# A nanobody against a strand and helix of a bacterial ubiquinone-binding protein

The site on this ubiquinone-binding protein from Pseudomonadota posed a mixed chemical problem. A strand and a helix lay side by side, presenting nonpolar side chains, charged groups and open backbone within a small area. A binder had to cover the greasy parts while compensating any polar group it took away from water.

Target sequence: MPVIRRSALLALPVHRVFAVVSDVRRYPEFLPWCRDATVLEEDADQLVAELSLDARGIHQRFTTRNVMLPNERIELHLVSGPFRTFEGAWHFKRLGDDEGCRVELDLHFELAGARALIGRAFFRVLTEAADQMVDAFCRRAVELHGR

Starting nanobody: DVQLVESGGGLVQAGGSLRVSCAASGRTGYIARMGWFRQAPGKEREFVAAILFIEKGTYYADSVKGRFTISRDSAKNTVYLQMNSLKPEDTAVYYCAAGGIAFQEDYTGPKNFQYWGQGTQVTVSS

This is the structural model for those sequences.
């Protein structure tokens, strides 16, 4: 099963990039595949959020628990959705004297279901969405915090 | 947006030297790299050199190593390409490029440069 690993470097302090990625409520504003994001539970270092994916005629919803280690990582744990497995994490690394940040997404998922052709279409959409996530978040961070 | 303006192109004899420059203006605070590409008539645009702002490094195409030097004036958001020992094969339009986000450490790929200048002609006569 594929592992999505995407990384980017950008000229922003790590805390600003972390804030963009952790703010799930804003995802529909800049992720074209994300129609809606609802925070179901939230406390100091975790949140539970439901995301509605809508791309290329594929409409799916899934819920994750996001466990935060400030400015270092966000762990993504599946609560519910059309997956047999769904595991992932965001990693953040301060570069220089906070001049820049390396951000990385590691994501592994397997779809639940027996219909190979439908599963391939859905899997391709999710893989493309995951491949575009780092780009989208980095562009958003620059839009909000770039000078 | 970021705007890139090249200058310093021209005609030079083989064996000679030329320095081109690229000034960046606009929303330059998130630019993490700048570089130069070139395109000869009938050919695809090819990587020449890049300078990395955060990782602090320079990269060159094999065809220009030892002859070309890329450098940066961070105070002016300007990069330079010093081209020495020029050959007729170096004749091309030279494009400045800049990127704020770099995916998968592929420093030679044009997809990692989101902003491009209009180009400056360099002609090396034999």
């Amino acid at each position: 099963m594929p592992v999505i690993r995407r990384s980017a470097l950008l000229a922003l302090p790590v805390h600003r990039v972390f804030a963009v990625v952790s703010d799930v409520r804003r995802y529909p504003e800049f992720l074209p595949w994300c129609r809606d994001a609802t925070v179901l539970e939230e406390d100091a270092d975790q949140l539970v959020a439901e995301l509605s994916l809508d791309a290329r005629g594929i409409h799916q919803r899934f819920t994750t628990r996001n466990v935060m280690l400030p400015n270092e990582r966000i762990e993504l744990h599946l609560v519910s959705g059309p997956f047999r497995t769904f595991e992932g994490a965001w990693h953040f690394k301060r570069l220089g004297d906070d001049e820049g940040c390396r951000v990385e997404l590691d994501l592994h998922f397997e779809l639940a279901g027996a219909r190979a052709l439908i599963g391939r279409a859905f899997f391709r959409v999710l893989t493309e969405a995951a491949d575009q996530m780092v780009d989208a978040f980095c562009r958003r961070a620059v839009e909000l915090h770039g000078r | 947006d970021v705007q890139l303006v090249e200058s310093g192109g021209g005609l030079v004899q083989a064996g000679g030297s030329l320095r081109v420059s690229c000034a960046a203006s606009g929303r330059t605070g998130y630019i993490a790299r700048m570089g130069w590409f070139r395109q000869a008539p009938g050919k695809e645009r090819e990587f020449v050199a890049a300078i990395l702002f955060i990782e602090k490094g320079t990269y060159y195409a094999d065809s220009v190593k030892g002859r070309f030097t890329i450098s940066r004036d961070s105070a002016k958001n300007t990069v330079y390409l010093q081209m020495n020992s020029l050959k007729p094969e170096d004749t091309a339009v030279y494009y400045c490029a800049a990127g704020g986000i770099a995916f998968q450490e592929d420093y030679t790929g044009p997809k990692n440069f989101q902003y491009w200048g209009q180009g400056t002609q360099v002609t090396v006569s034999s």

All structures and binding effects described here were estimated by computation, and only experiments could confirm them. Residues are numbered sequentially along each chain, rather than by an antibody scheme. Each candidate was built on, and compared with, the best design up to that point, called the current lead.

## The rim of the site

The first candidate had leucine in place of Arg27 in the binder's CDR1 loop and threonine in place of Ile54 in CDR2. The pair was predicted to be damaging and was dropped. Arg27 had only grazed the target's Gly146 and Arg147, while Ile54 had rested against target Leu10, Ala11, Leu95 and Gly100. Losing that nonpolar cover may have mattered, but the candidate had no reliable pose and the mutations were not tested separately.

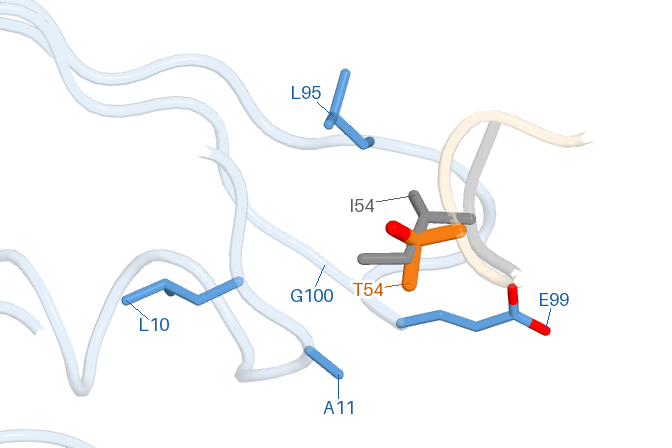
Threonine in place of Ile54, laid onto the earlier pose near target Leu10, Ala11 and Leu95, with the old side chain gray, the new one orange and target residues blue. These views use one predicted model apiece and draw its polar contacts as dashes; a bond that most other predictions lack is treated as absent in the text.

Arginine in place of Asn112, in the binder's CDR3, was predicted to be damaging and was set aside. The asparagine had made no consistent contact with the target, and the candidate's placement was uncertain, so contacts offered no explanation.

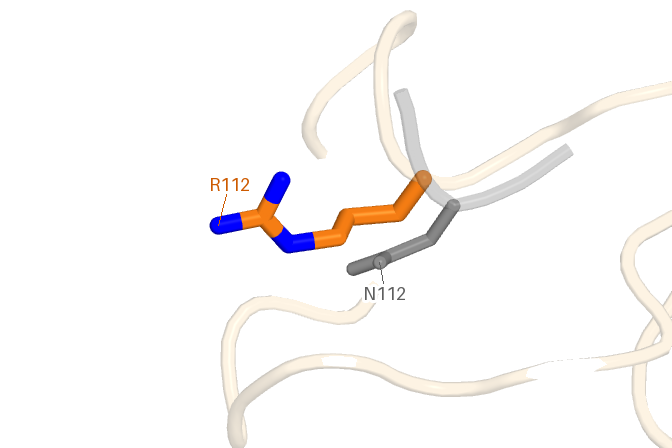
Arginine in place of binder Asn112, with no target residue near enough to draw.

Phenylalanine in place of Tyr30 in CDR1 was predicted to be tolerated, with no clear gain, and the starting design remained the current lead. The tyrosine had leaned on target Val142. Its hydroxyl seemed dispensable, although the lack of a trustworthy pose left that in doubt.

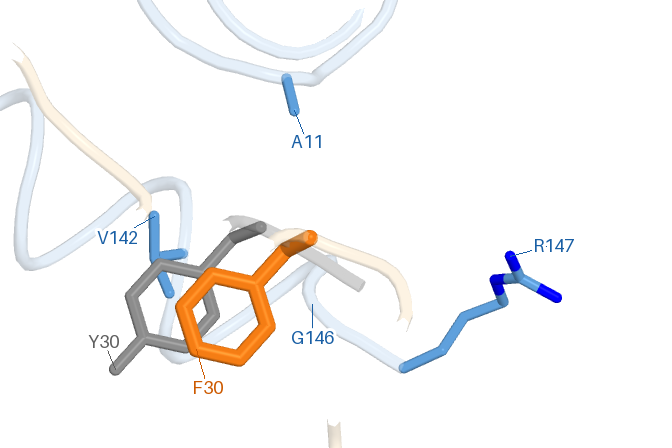
Phenylalanine in place of binder Tyr30, near target Ala11, Val142, Gly146 and Arg147.

## CDR3 beside the target's arginines

Aspartate in place of the binder's Gln114 was predicted to be advantageous, and this candidate became the current lead. The glutamine had lacked a steady partner, whereas the aspartate came just within reach of Arg139 on the target helix, suggesting a favorable attraction between opposite charges. Elsewhere, binder Glu55 gained packing against target Leu95 and a salt bridge to target Arg102, and binder Gln104 gained a hydrogen bond to target Ser7.

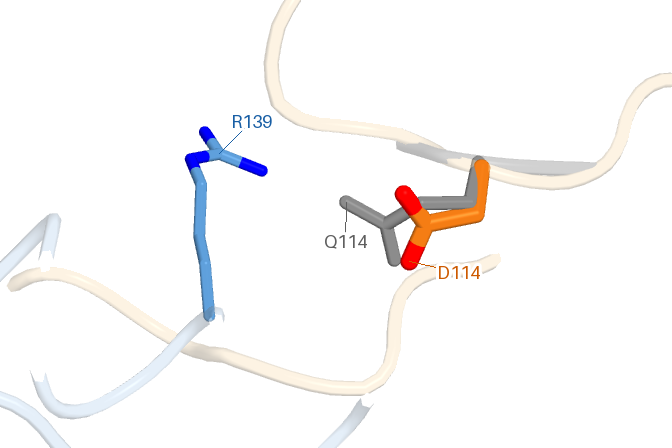
Aspartate in place of binder Gln114 beside target Arg139, with the old binder laid onto the new pose.

Next came glutamate in place of Gln104 in CDR3, which was predicted to be strongly advantageous and was carried forward. Glutamate kept the glutamine's hydrogen bonds to target Ser7, including the one between backbones, packed against that serine and added a salt bridge to target Arg102. Binder Glu55 gave up its own bridge to that arginine.

The binder's Glu105 also gained a hydrogen bond to target Ser7, and its Tyr30 shifted from target Arg147 to His145, bonding to the histidine's backbone. Since glutamine and glutamate are nearly the same shape, the charge was the likely source of the benefit.

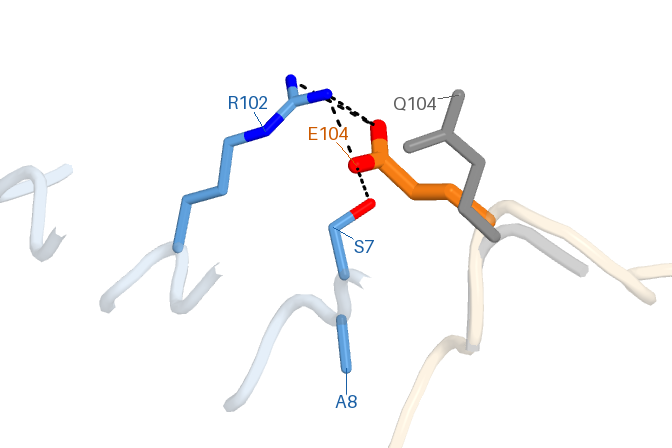
Glutamate in place of binder Gln104, with target Ser7, Ala8 and Arg102.

With arginine in place of the binder's Asp114, the effect was predicted to be severely damaging, and aspartate stayed. In the current lead, the aspartate had by then formed a salt bridge with target Arg139. The mutation replaced that pair with neighboring positive charges, which probably repelled each other.

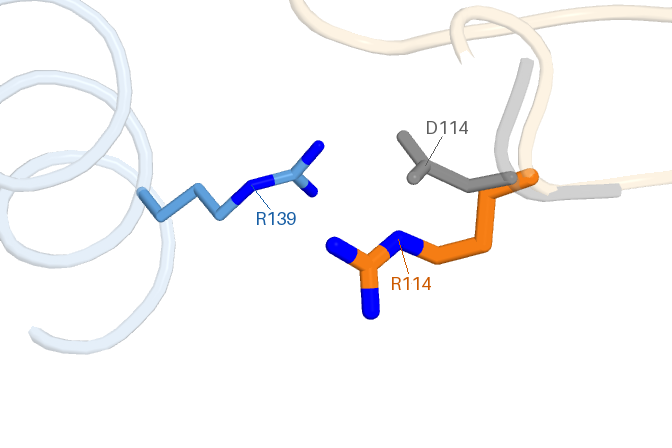
Arginine in place of binder Asp114, next to target Arg139.

Histidine in place of the binder's Glu104 was predicted to be highly damaging and was rejected. Backbone pairing and packing with target Ser7 survived, but the other hydrogen bond to that serine and the bridge to target Arg102 disappeared. Binder Glu105 also lost a bond to the serine. A mostly neutral ring was apparently a poor substitute for a carboxylate here.

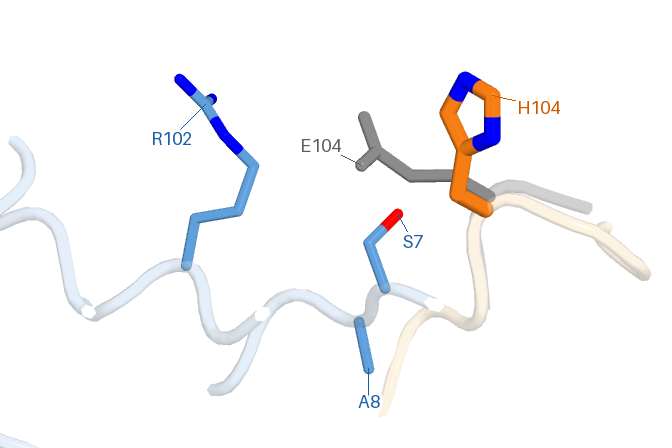
Histidine in place of binder Glu104, with target Ser7, Ala8 and Arg102.

## The nonpolar patch and its borders

Glutamate in place of Ala32 in CDR1 was predicted to be very damaging, so alanine was retained. The alanine had lightly brushed target Leu9, Leu10 and Ala11, while the glutamate pressed against Leu9. The surrounding loop changed too: binder Arg27 lost a hydrogen bond to the backbone of target Arg147, and binder Tyr30 traded its contact with target Leu12 and its bond to His145 for packing on Val142. A longer, charged side chain probably fitted badly against this greasy stretch.

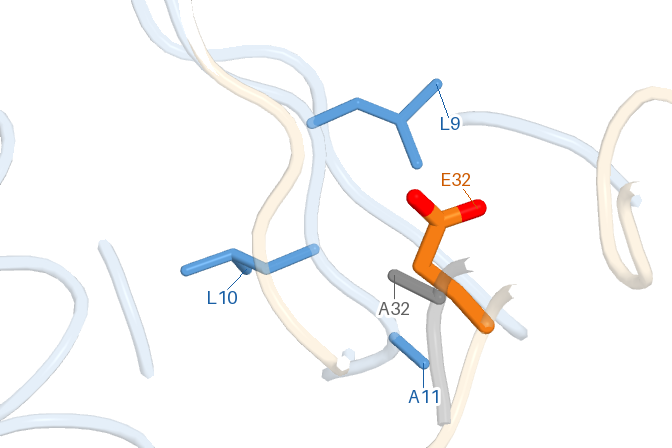
Glutamate in place of binder Ala32, facing target Leu9, Leu10 and Ala11.

One candidate combined asparagine in place of Leu52 in CDR2 with leucine in place of Gly100 in CDR3. Together they were predicted to be advantageous, and both entered the current lead. Binder position 52 only skimmed target Leu9 before and after. The glycine had made glancing contacts with the target, but the new leucine packed against target Val142, a contact that binder Ile101 relinquished. Better cover of the valine was a plausible benefit, though neither mutation could be credited alone.

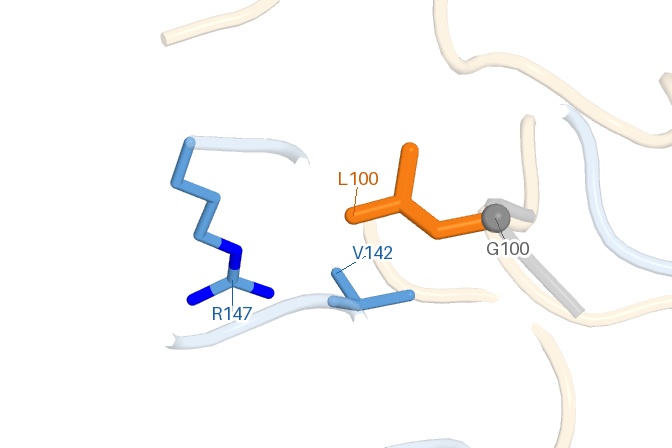
Leucine in place of binder Gly100, near target Val142 and Arg147.

Leucine in place of the binder's Tyr30 was predicted to be advantageous and was adopted. The tyrosine had by then lain against target Leu12 and Gly146; leucine kept Leu12 and met His145 instead. Binder Glu55 lost its packing on target Leu9. Like the earlier phenylalanine, this suggested that the hydroxyl was unnecessary, and a smaller aliphatic group may have fitted the end of the helix more comfortably.

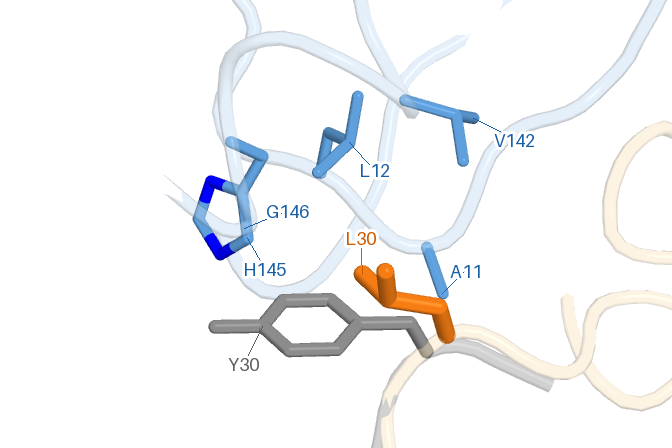
Leucine in place of binder Tyr30, among target Ala11, Leu12, Val142, His145 and Gly146.

Alanine in place of Phe103 in CDR3 was predicted to be tolerated, leaving the current lead unchanged. The ring had covered target Ala8, Val134 and Asp135, whereas alanine scarcely reached Ser7 and Ala8. Binder Ala102 gained packing on target Leu9, and binder Ile101 lost it on Leu10. The contacts did not explain why removing so large a group cost so little.

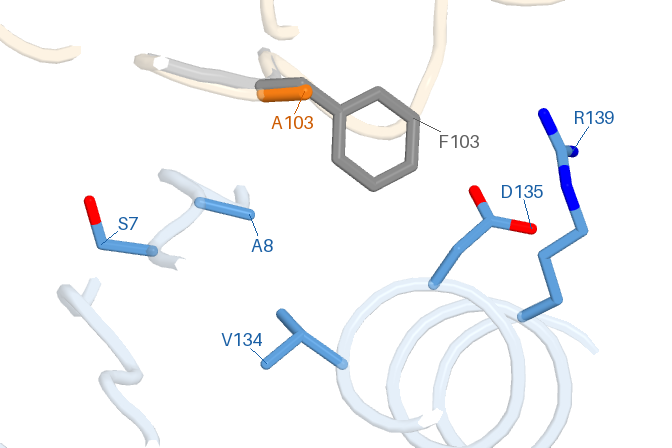
Alanine in place of binder Phe103, with target Ser7, Ala8, Val134 and Asp135.

For arginine in place of Gly29 in CDR1, the predicted effect was neutral, and the mutation was not kept. Glycine had been in faint contact with target Ala11, while arginine hydrogen-bonded to the backbone of target Arg147. A bond at the very end of the target chain may have offered little over bonding to water.

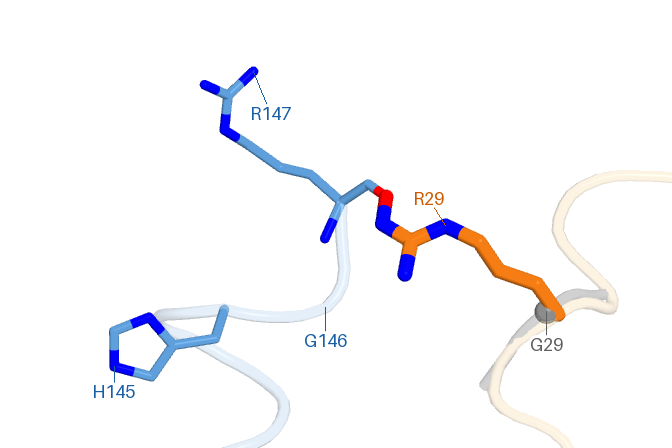
Arginine in place of binder Gly29, near target His145, Gly146 and Arg147.

Glycine in place of the binder's Ala32 was predicted to be damaging and was discarded. The slight contact with target Leu9 vanished, and binder Leu100 came off target Val142. Taken with the glutamate result, this suggested that a methyl group supported the local structure without crowding it.

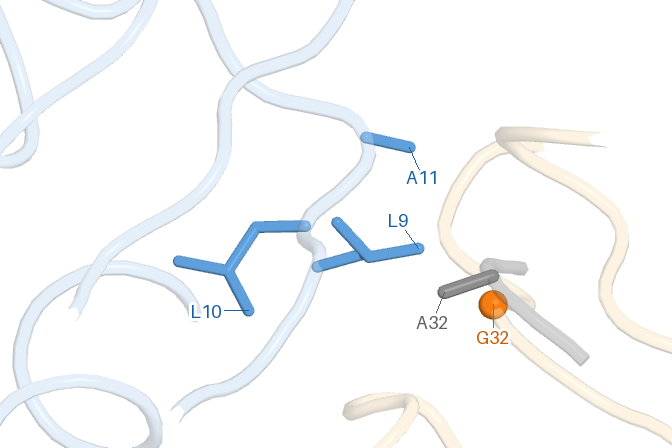
Glycine in place of binder Ala32, opposite target Leu9, Leu10 and Ala11.

## CDR3 along the strand and helix

Histidine in place of the binder's Ile101 was predicted to be severely damaging, and the current lead stood. Isoleucine had nestled between Leu10 on the target strand and Cys138 and Arg139 on the helix. Histidine kept those neighbors and added a hydrogen bond to target Asp135, which seemingly could not pay for placing a polar ring in that groove.

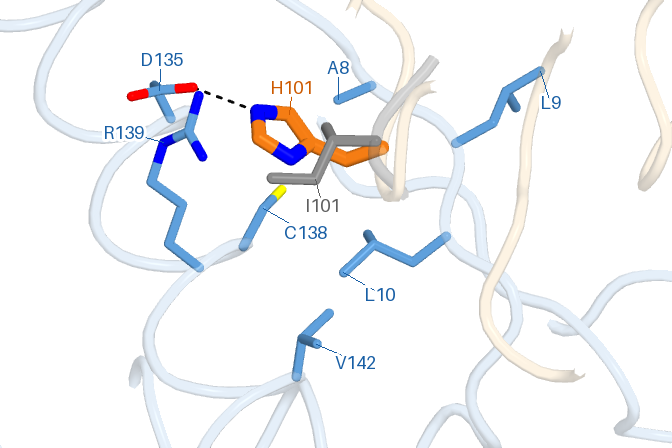
Histidine in place of binder Ile101, among target Leu10, Asp135, Cys138 and Arg139.

A candidate with serine in place of the binder's Glu105 was predicted to be damaging and went no further. Glutamate had packed against target Arg6 and Ser7, forming a salt bridge with the arginine and hydrogen bonds to the serine and its backbone. The replacement only just reached target Arg6, although binder Glu55 regained contact with target Leu9. Serine presumably lacked both the length and the charge.

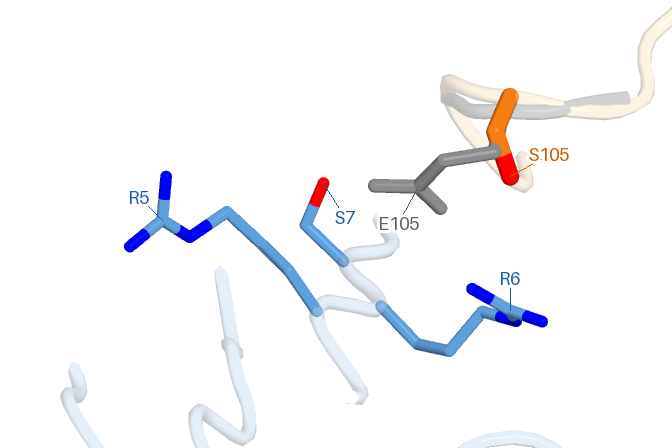
Serine in place of binder Glu105, beside target Arg5, Arg6 and Ser7.

Tyrosine in place of the binder's Ile101 was predicted to be strongly damaging and was not retained. It preserved the isoleucine's packing partners, extended onto target Asp135 and hydrogen-bonded to both that residue and Arg139. Binder Glu55 moved from target Leu95 to Leu9. As with histidine, extra bonds did not appear to offset an ill-fitting ring.

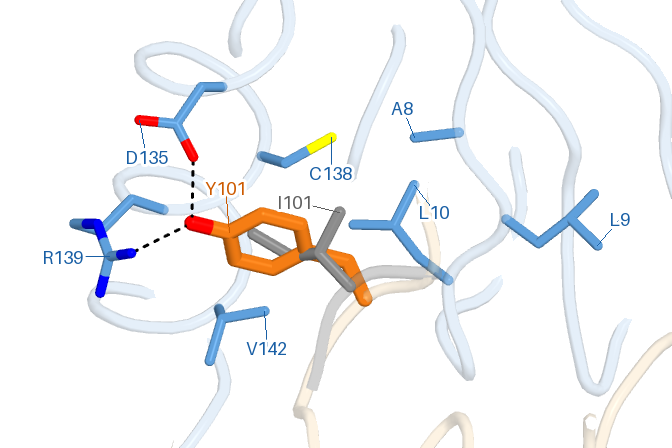
Tyrosine in place of binder Ile101, among target Leu10, Asp135, Cys138 and Arg139.

Leucine in place of the binder's Ile101 was predicted to be damaging, though less so than the rings, and isoleucine stayed. Leucine met the same target residues plus Asp135, but binder Leu100 lost target Val142 and binder Glu55 again exchanged target Leu95 for Leu9. Because the two side chains are isomers, shape probably mattered as well as greasiness.

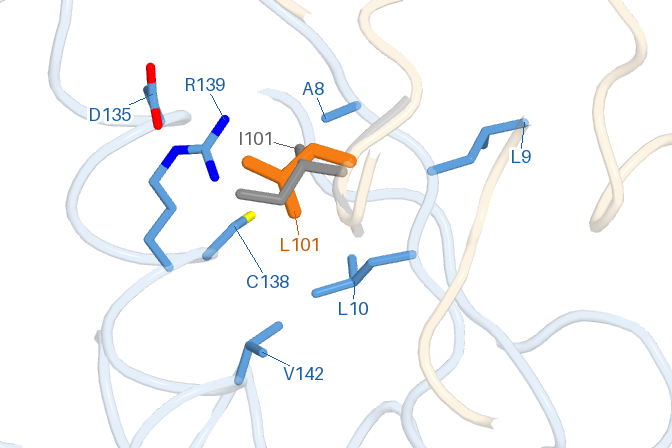
Leucine in place of binder Ile101, among target Leu10, Asp135, Cys138 and Arg139.

Proline in place of the binder's Glu104 was predicted to be damaging and was left out. Glutamate's hydrogen bonds to target Ser7 and bridge to Arg102 gave way to marginal contact with target Ser7, Ala8 and Leu9. Binder Ile101 lost target Leu10, and binder Glu55 shifted from target Leu95 to Leu9. Proline has neither a charge nor a backbone NH, which could account for the loss, but the contacts did not explain why it fared better than histidine.

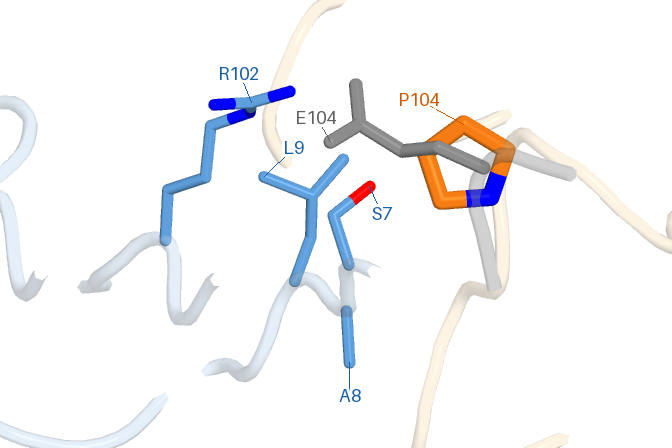
Proline in place of binder Glu104, with target Ser7, Ala8, Leu9 and Arg102.

## The interface as a whole

The best design carried leucine in place of Tyr30, asparagine in place of Leu52, leucine in place of Gly100, glutamate in place of Gln104 and aspartate in place of Gln114. It was predicted to be far better than the starting nanobody, and its interface was modelled with confidence.

Final nanobody: DVQLVESGGGLVQAGGSLRVSCAASGRTGLIARMGWFRQAPGKEREFVAAINFIEKGTYYADSVKGRFTISRDSAKNTVYLQMNSLKPEDTAVYYCAAGLIAFEEDYTGPKNFDYWGQGTQVTVSS

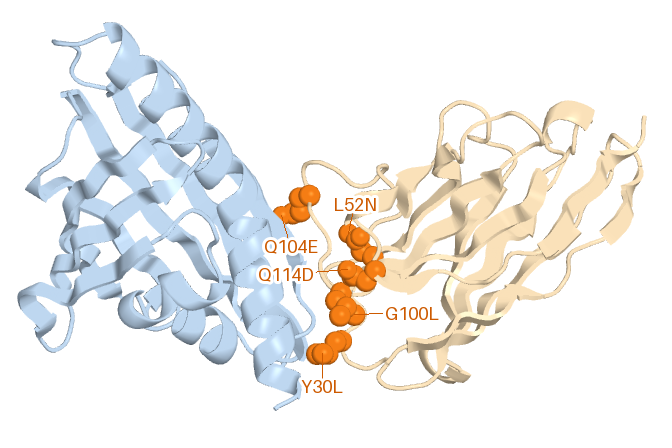
The final complex, with the target pale blue, the binder pale orange and side chains that differ from the start shown as orange spheres.

The predictions favored a binder that met the target's arginines with acidic side chains: Glu104 for target Arg102, Glu105 for target Arg6 and Asp114 for target Arg139. CDR3 also paired with the target strand, through backbone bonds from binder Ala102 to target Leu9 and from binder Glu104 to target Ser7.

On the nonpolar surface, they favored closely fitting aliphatic groups: binder Ile101 between target Leu10 and Cys138, Leu30 against target Leu12 and His145, and a small alanine at binder position 32. Binder Ile54, over target Leu9 to Ala11 and Leu95, and binder Leu100, on target Val142, fitted that pattern, although neither was changed alone. Binder positions 29 and 103 looked more permissive.

The changes to avoid, by these predictions, were a positive charge at binder position 114, loss of the carboxylate at 104 or 105, glutamate or glycine at 32, and leucine or a polar ring at 101, even when the ring added hydrogen bonds.